Mutating an antibody Fv against CysO

The target is the sulfur carrier protein CysO: MKMKITVRAFADYREIIGKEMELLLPAEKTIGGLLADLGDRYPNLRREMFTPAGELKEFINIFINGRNIAFLKNMATPLSDGDIIALFPPVAGG

The starting Fv, with heavy (HC) and light (LC) chains each numbered sequentially: VH: EVQLVQSGAEVKKPGASVKVSCKASGYTSEADLLHWVRQAPGQGLEWIGYIMTHYEYPTYRRKFQGRVTMTADTSTSTVYMELSSLRSEDTAVYYCARQTLDEETKKYEYYWGQGTLVTVSS VL: DVQVTQSPSSLSASVGDRVTITCRSSQSLQSSRGRNYLSWYLHKPGKAPQLLIYEASNRASGVPDRFSGSGSGTDFTLTISSLQPEDFATYYCQQRYSGPFTFGQGTKVEIK

A model of the two together, with the target as the first chain:
């Protein structure tokens, strides 16, 4: 059974993936897995979000249902059906 | 049009704390940032930090880390900046500045509060 | 931290003069997408700062055409093509590339 996840992008990320999208994901997907999938589909997003070594760049803010993943399990945070993800580049615009 | 109204001037003694408020009128968005900037007498502008108001998620300049706390009350569209352990060099006019993205034009708009004078003297 | 340095620290000019102020950054302010995160502000005593230019060359809403910004990477210029009486103020650049978002030391433009 697949989960329906909503992804909202802000600032420069909107130019890459649009303002909002809905995704159907396998059960037990994490935020890290979602971002990897988005990076595979949108190489410009991968370049903006990740270092060449594949780590998330500093000062990127990712919220799940209004809570920053820094207060959850970071990249290992599991997703649930109906989750709303907000992606913010660094304040400087990325 | 968005207006920012700050709380009134404060006089404090060294070692005290001050809490300055900044109330926005008008629409707020998930992407809004509220910056705090100060200017001491005879000095230039100094950036203190910002808060992502919808998420109540602050970022502070290292110089102020440990002494500054920013909070937001989205129900009243008010942001607060508290600076503790005040010293004479904290005497300054403190400004809030809202950075918002106009969705139609895709341009950033910047709105400034009127400033709050904080005087720290013995 | 990224530092920005303005030149000159002050200048005297007459109404109608062309004025240029420069801002140099300790590191490039240009993103991988080619945007230059440098802002210019006007500040008068007793008033809030006013944004003039963002992203190096874009005029903010309501800013007259006589203000223009140019430059990229580490070197930036604010130009006032024909100075007006209301333009006597202190001007600041600010880098917005990475936190802390530091300001230049300011350039005071005084009437001659």
């Amino acid at each position: 059974m697949k989960m329906k996840i909503t992804v909202r992008a802000f600032a420069d990320y909107r130019e890459i993936i649009g303002k909002e999208m809905e995704l159907l994901l396998p059960a037990e997907k994490t935020i890290g897995g979602l971002l990897a999938d988005l990076g595979d589909r949108y190489p410009n997003l991968r370049r903006e979000m990740f270092t060449p070594a594949g780590e998330l760049k500093e000062f990127i803010n990712i919220f799940i249902n209004g809570r920053n993943i820094a207060f959850l399990k970071n990249m290992a945070t599991p997703l649930s059906d109906g989750d709303i993800i907000a992606l913010f580049p660094p304040v400087a615009g990325g | 049009e968005v207006q920012l109204v700050q709380s009134g001037a404060e006089v404090k003694k060294p070692g005290a704390s001050v809490k300055v408020s900044c109330k926005a009128s008008g629409y707020t968005s998930e992407a809004d940032l509220l910056h705090w900037v100060r200017q001491a007498p005879g000095q230039g502008l100094e950036w203190i930090g910002y808060i992502m108001t919808h998420y109540e998620y602050p970022t502070y300049r290292r110089k102020f880390q440990g002494r500054v706390t920013m909070t937001a009350d989205t129900s009243t569209s008010t942001v607060y900046m508290e600076l503790s352990s005040l010293r004479s060099e904290d005497t300054a006019v403190y400004y809030c500045a809202r950075q918002t993205l106009d969705e139609e034009t895709k341009k950033y708009e910047y709105y400034w509060g009127q400033g709050t004078l904080v005087t720290v003297s013995s | 931290d990224v530092q920005v340095t303005q030149s000159p620290s002050s200048l005297s000019a007459s109404v109608g003069d062309r004025v240029t102020i420069t801002c140099r950054s300790s590191q490039s302010l240009q993103s991988s997408r080619g945007r230059n995160y440098l802002s210019w502000y006007l500040h008068k005593p007793g008033k809030a700062p006013q944004l003039l230019i963002y992203e190096a060359s874009n005029r903010a809403s309501g800013v007259p055409d006589r203000f223009s910004g140019s430059g990229s990477g580490t070197d930036f210029t604010l130009t006032i093509s024909s100075l007006q009486p209301e333009d006597f103020a202190t001007y600041y650049c600010q880098q917005r590339y990475s936190g802390p978002f530091t300001f230049g030391q300011g350039t005071k433009v005084e009437i001659k």

All structures and effects on binding described here come from computation, not from measurement.

1. Problem: HC Tyr55 rests against target Phe63, Gly66 and Phe88. What does Tyr55Trp do? Solution: It is predicted to improve binding, and the mutant becomes the running best. Tryptophan keeps those neighbors and adds target Ala86, so its larger ring probably covers this hydrophobic patch more fully.

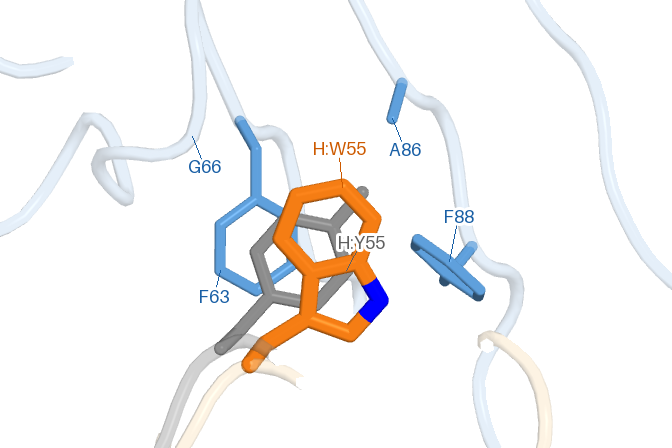
HC Tyr55Trp, with the old side chain gray, the new one orange, and target Phe63, Gly66, Ala86 and Phe88 blue. Here and below, any dashes link polar atoms that lie close in one sampled model; the discussion ignores those that don't recur across predictions.

2. Problem: HC Tyr57 lies against target Asn61, Phe63, Asn68 and Phe71. How does Tyr57Phe fare? Solution: Predicted affinity decreases sharply, so tyrosine stays. The mutant cannot be placed reliably on the target. Only a hydroxyl is removed, and the contacts do not explain why that costs so much.

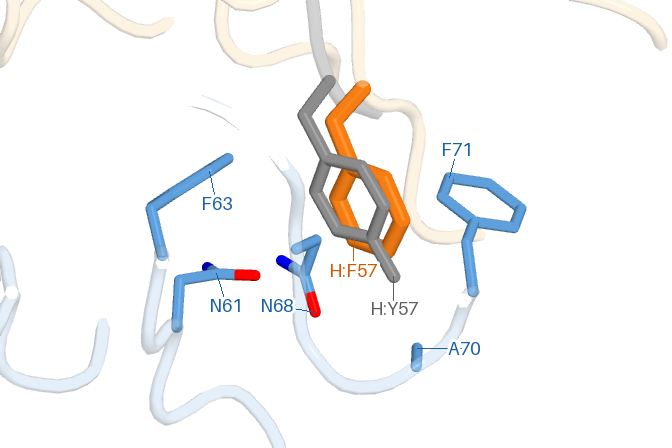
HC Tyr57Phe beside target Asn61, Phe63, Asn68 and Phe71.

3. Problem: HC Tyr110 touches target Gly94 and hydrogen-bonds to its backbone. What follows from Tyr110Phe? Solution: The mutant is predicted to bind far more weakly and is dropped. Its modelled position is uncertain, but losing the hydroxyl plausibly removes an anchor for the target's C-terminal tail.

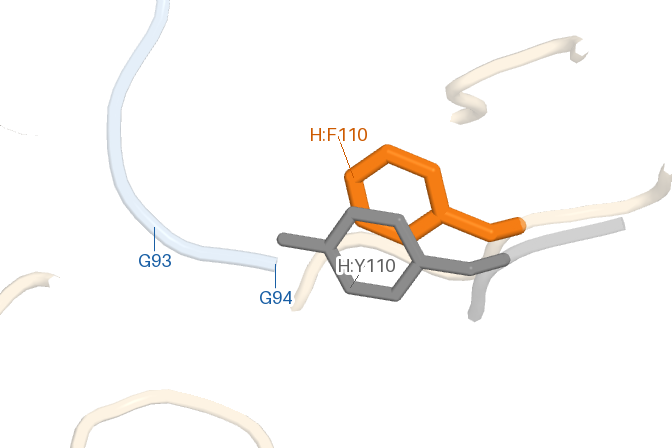
HC Tyr110Phe with target Gly93 and Gly94.

4. Problem: HC Lys106, in CDR-H3, only grazes target Glu15. Does Lys106Arg change anything? Solution: Predicted affinity increases, and the mutation is kept. Arginine forms salt bridges with target Asp12 and Glu15, although LC Arg35 loses its own bridge to that aspartate. The broad guanidinium group likely spans the two acids better than lysine's amine.

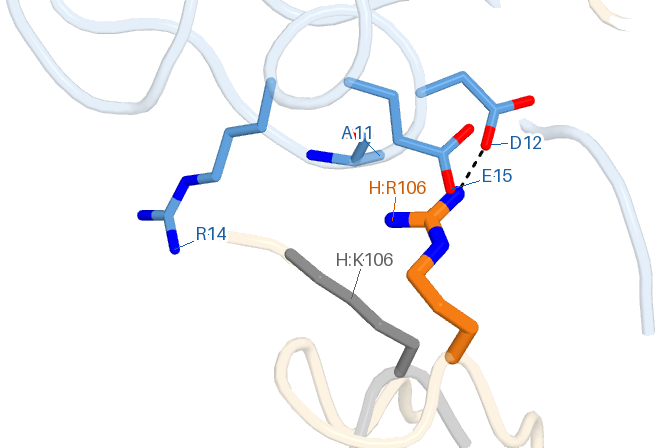
HC Lys106Arg near target Ala11, Asp12, Arg14 and Glu15.

5. Problem: LC Tyr37 hydrogen-bonds to target Asp12 and sits against Gly93. What is the effect of Tyr37Leu? Solution: It is expected to hurt binding and is set aside. Leucine just brushes target Val91 and Gly93, and probably suffers from having neither the ring's reach nor a hydroxyl to offer Asp12.

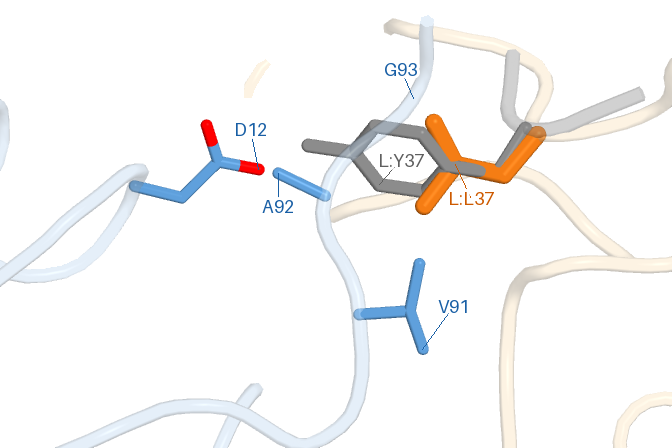
LC Tyr37Leu with target Asp12, Val91, Ala92 and Gly93.

6. Problem: HC Arg106 pairs with target Asp12 and Glu15. How does Arg106His compare? Solution: The predicted effect is negative, so arginine remains. Histidine makes no lasting contact with the target, presumably because it is shorter and mostly uncharged at neutral pH.

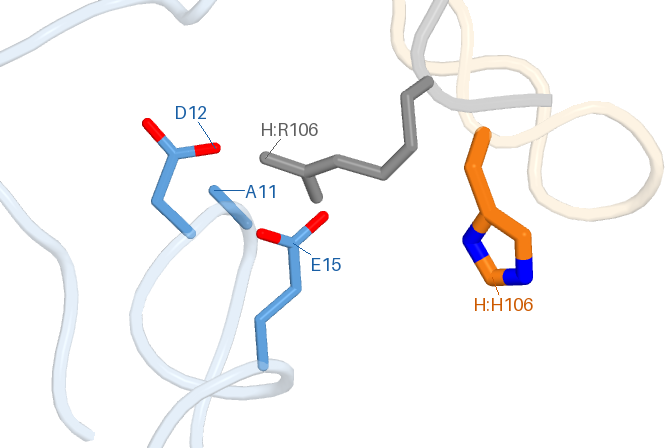
HC Arg106His beside target Ala11, Asp12 and Glu15.

7. Problem: LC Gly99, in CDR-L3, makes glancing contact with target Glu58 and Phe59. What happens with Gly99Leu? Solution: It is predicted to impair binding severely, and glycine stays. No dependable bound structure emerges. There may be too little room for leucine, or the loop may need glycine's backbone freedom.

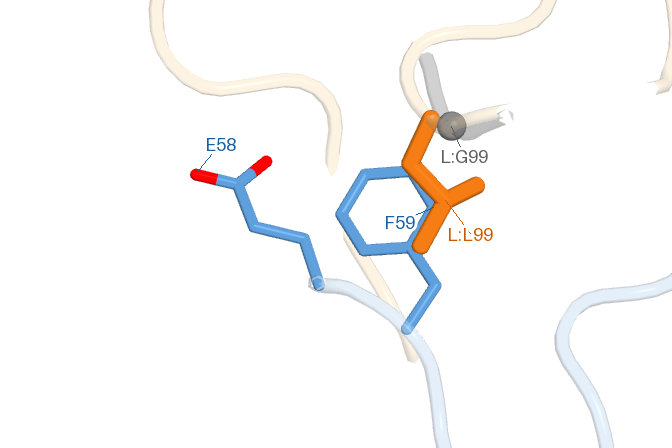
LC Gly99Leu, overlaid on the earlier design's pose, with target Glu58 and Phe59.

8. Problem: LC Arg33 leans on target Glu15 and Ile16, forming a salt bridge with the glutamate. What does Arg33Leu bring? Solution: The mutant is predicted to bind far more tightly and becomes the running best. Leucine gives up the bridge and nestles against target Asp12, Glu15 and Ile16, while HC Gln99 and HC Tyr108 gain hydrogen bonds to the tail's backbone. With HC Arg106 already pairing with the acids, a compact hydrophobic group may be worth more here than another charge.

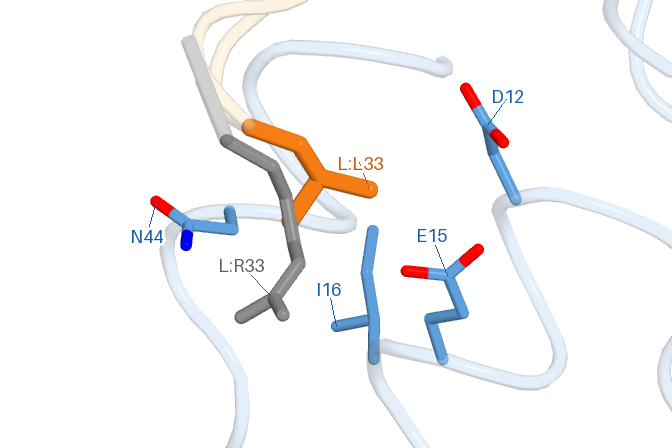
LC Arg33Leu among target Asp12, Glu15, Ile16 and Asn44.

9. Problem: HC Arg106 still bridges target Asp12 and Glu15. Where does Arg106Gln lead? Solution: Predicted affinity decreases, and the running best stands. Glutamine finds no stable partner, and HC Leu101 and HC Glu103 lose contacts with target Ala11. As with histidine, the likely cost is the missing positive charge and reach.

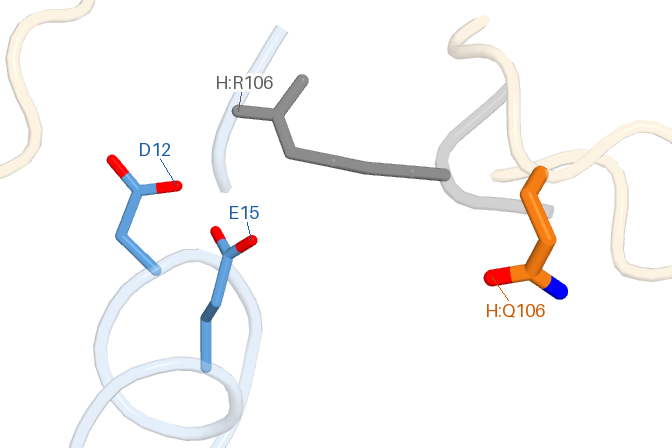
HC Arg106Gln with target Asp12 and Glu15.

10. Problem: HC Tyr57 contacts target Asn61, Phe63, Asn68 and Phe71. What about Tyr57Leu? Solution: The predicted effect is strongly negative, so the mutation is dropped. Leucine retains all those neighbors except Asn61, and HC Tyr50 lets go of target Pro90. Taken with the phenylalanine mutant, this suggests that the site needs the whole tyrosine, hydroxyl included.

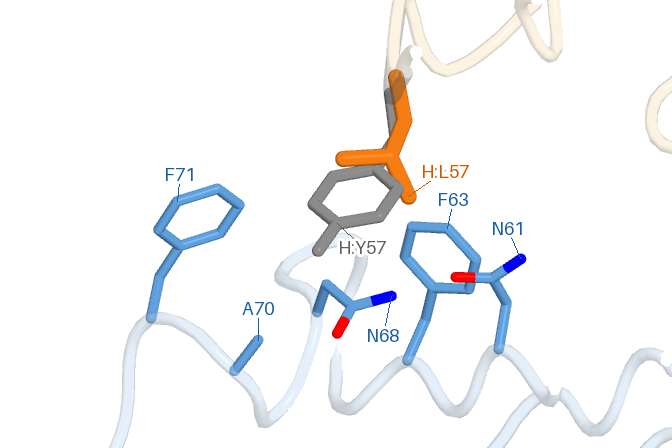
HC Tyr57Leu near target Asn61, Phe63, Asn68 and Phe71.

11. Problem: HC Tyr108 runs along target Ala92, Gly93 and Gly94, hydrogen-bonding to the tail's backbone. What does Tyr108Ala do? Solution: Predicted affinity is about the same, and the running best is retained. Alanine scarcely reaches target Gly94. New backbone hydrogen bonds, from HC Tyr50 to target Phe59 and HC Gln99 to target Gly93, may offset the loss.

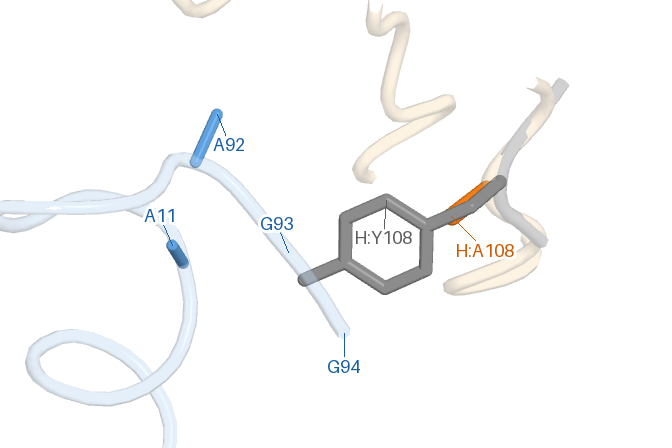
HC Tyr108Ala with target Ala11, Ala92, Gly93 and Gly94.

12. Problem: LC Gly99 sits at the fringe of target Glu58 and Phe59. How does Gly99Asp fare? Solution: It is expected to hurt binding badly and is discarded. Aspartate presses on target Phe59, which loses contact with HC Trp47, and the salt bridge from HC Arg62 to target Glu58 breaks. Crowding is a likely cause, perhaps compounded by repulsion from that glutamate.

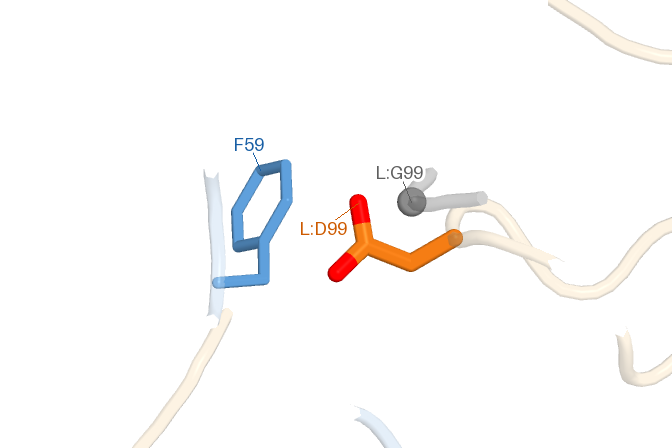
LC Gly99Asp beside target Phe59.

13. Problem: HC Tyr108 hydrogen-bonds to the backbone of target Ala92 and Gly94. What comes of Tyr108Glu? Solution: The mutant is predicted to bind more weakly and is not kept. Glutamate touches only target Gly93, while HC Leu33 and HC Gln99 lose contacts with target Val91. Since alanine is tolerated, the trouble is probably the negative charge near the target's C-terminus, rather than the missing ring.

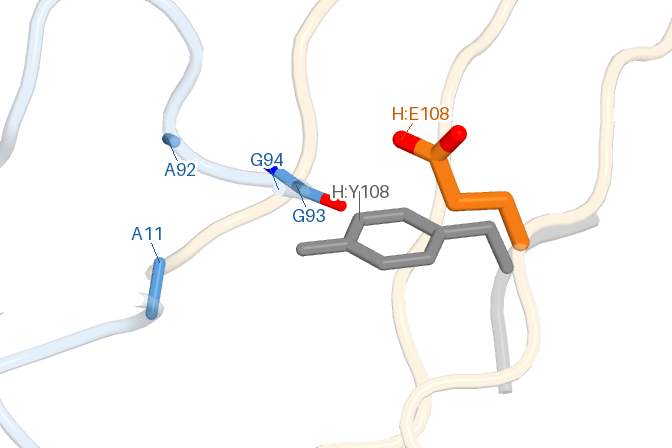
HC Tyr108Glu near target Ala11, Ala92, Gly93 and Gly94.

14. Problem: HC Thr59 rests on target Phe59. What is the effect of Thr59Tyr? Solution: It is predicted to impair binding, so threonine stays. Tyrosine adds contact with target Asn61 and a hydrogen bond to the Ile60 backbone. However, HC Tyr50 loses target Pro90, and HC Leu33 shifts from target Val91 to Ala92, suggesting that the extra bulk disturbs the grip on the tail.

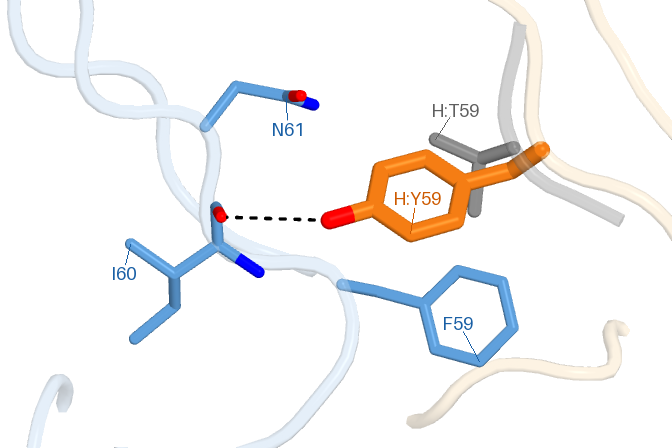
HC Thr59Tyr with target Phe59, Ile60 and Asn61.

15. Problem: LC Tyr54, a framework residue, touches target Gly94. Does Tyr54His matter? Solution: The predicted effect is roughly neutral, and the mutation is not carried forward. Histidine has no persistent target contact, so the original one probably contributes little.

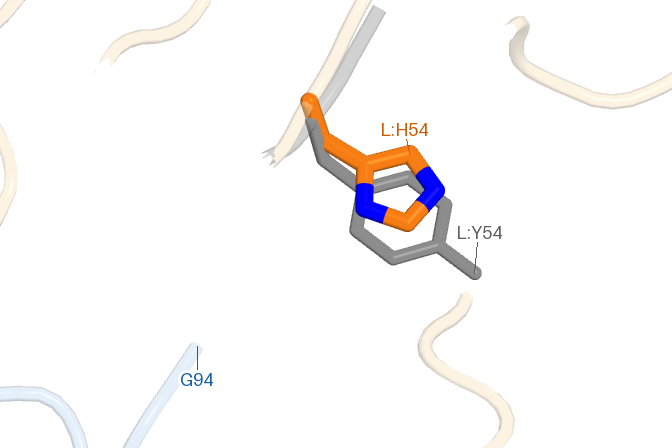
LC Tyr54His beside target Gly94.

16. Problem: LC Gly99 only skims target Glu58 and Phe59. What happens with Gly99Ile? Solution: Predicted affinity decreases, and glycine remains. Isoleucine meets target Phe59, but HC Trp47 loses that ring and HC Tyr50 loses its hydrogen bond to target Asn61. Hydrophobic and acidic replacements both carry a cost, which points to limited space or loop shape.

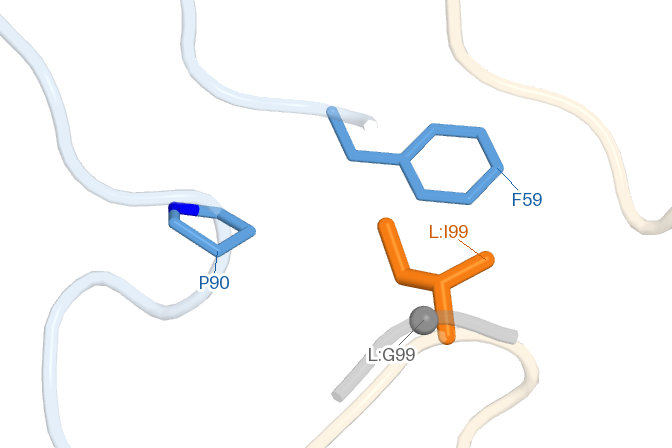
LC Gly99Ile with target Phe59 and Pro90.

17. Problem: HC Leu33, in CDR-H1, sits against target Val91. How does Leu33Val compare? Solution: Binding is predicted to be essentially unchanged, so leucine stays. The new valine keeps that contact, suggesting that either aliphatic side chain can do the job.

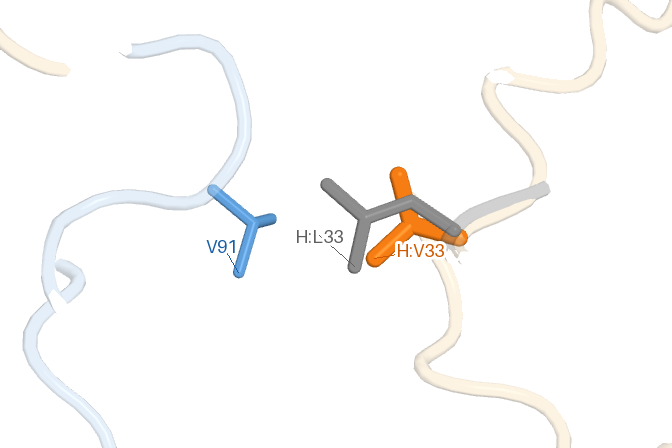
HC Leu33Val beside target Val91.

18. Problem: HC Tyr108 lines target Ala92, Gly93 and Gly94. What does Tyr108Asn do? Solution: Predicted affinity holds about level, and the running best stands. Asparagine makes only faint contact with target Gly93 and Gly94. Like alanine, it implies that the tyrosine's contacts are dispensable when the replacement is small and neutral.

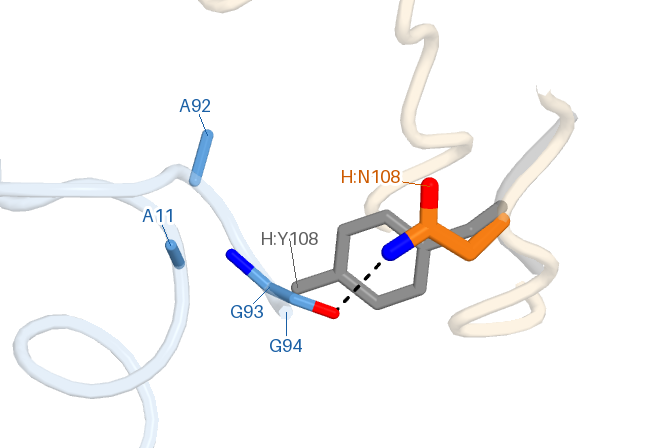
HC Tyr108Asn with target Ala11, Ala92, Gly93 and Gly94.

The overall best design, HC Tyr55Trp + HC Lys106Arg + LC Arg33Leu, is predicted to bind far more tightly than the start, with a confidently modelled interface: VH: EVQLVQSGAEVKKPGASVKVSCKASGYTSEADLLHWVRQAPGQGLEWIGYIMTHWEYPTYRRKFQGRVTMTADTSTSTVYMELSSLRSEDTAVYYCARQTLDEETRKYEYYWGQGTLVTVSS VL: DVQVTQSPSSLSASVGDRVTITCRSSQSLQSSLGRNYLSWYLHKPGKAPQLLIYEASNRASGVPDRFSGSGSGTDFTLTISSLQPEDFATYYCQQRYSGPFTFGQGTKVEIK

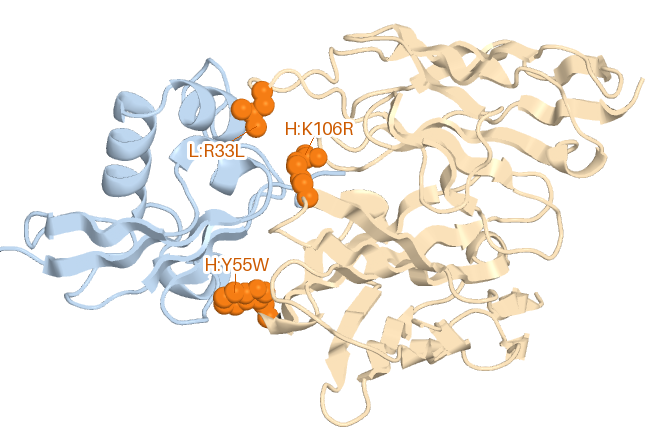
The final complex, with the target pale blue, the binder pale orange and the side chains that differ from the start as orange spheres.

So what does CysO want from a binder? On the strand surface around target Phe63 and Phe88, the predictions favor large aromatics: tryptophan at HC 55 and specifically tyrosine at HC 57. At target Asp12 and Glu15, they favor arginine at HC 106 and a hydrogen-bonding tyrosine at LC 37, with leucine at LC 33 covering the adjoining target Ile16. For the target's tail, they favor tyrosine at HC 110, while HC 33, HC 108 and LC 54 allow some latitude.

The predictions argue against replacing LC Gly99, putting a bulky ring at HC 59, placing an acid at HC 108 or removing the charge at HC 106. They also favor judging each mutation across the whole interface, because a new local contact can come at the expense of others nearby.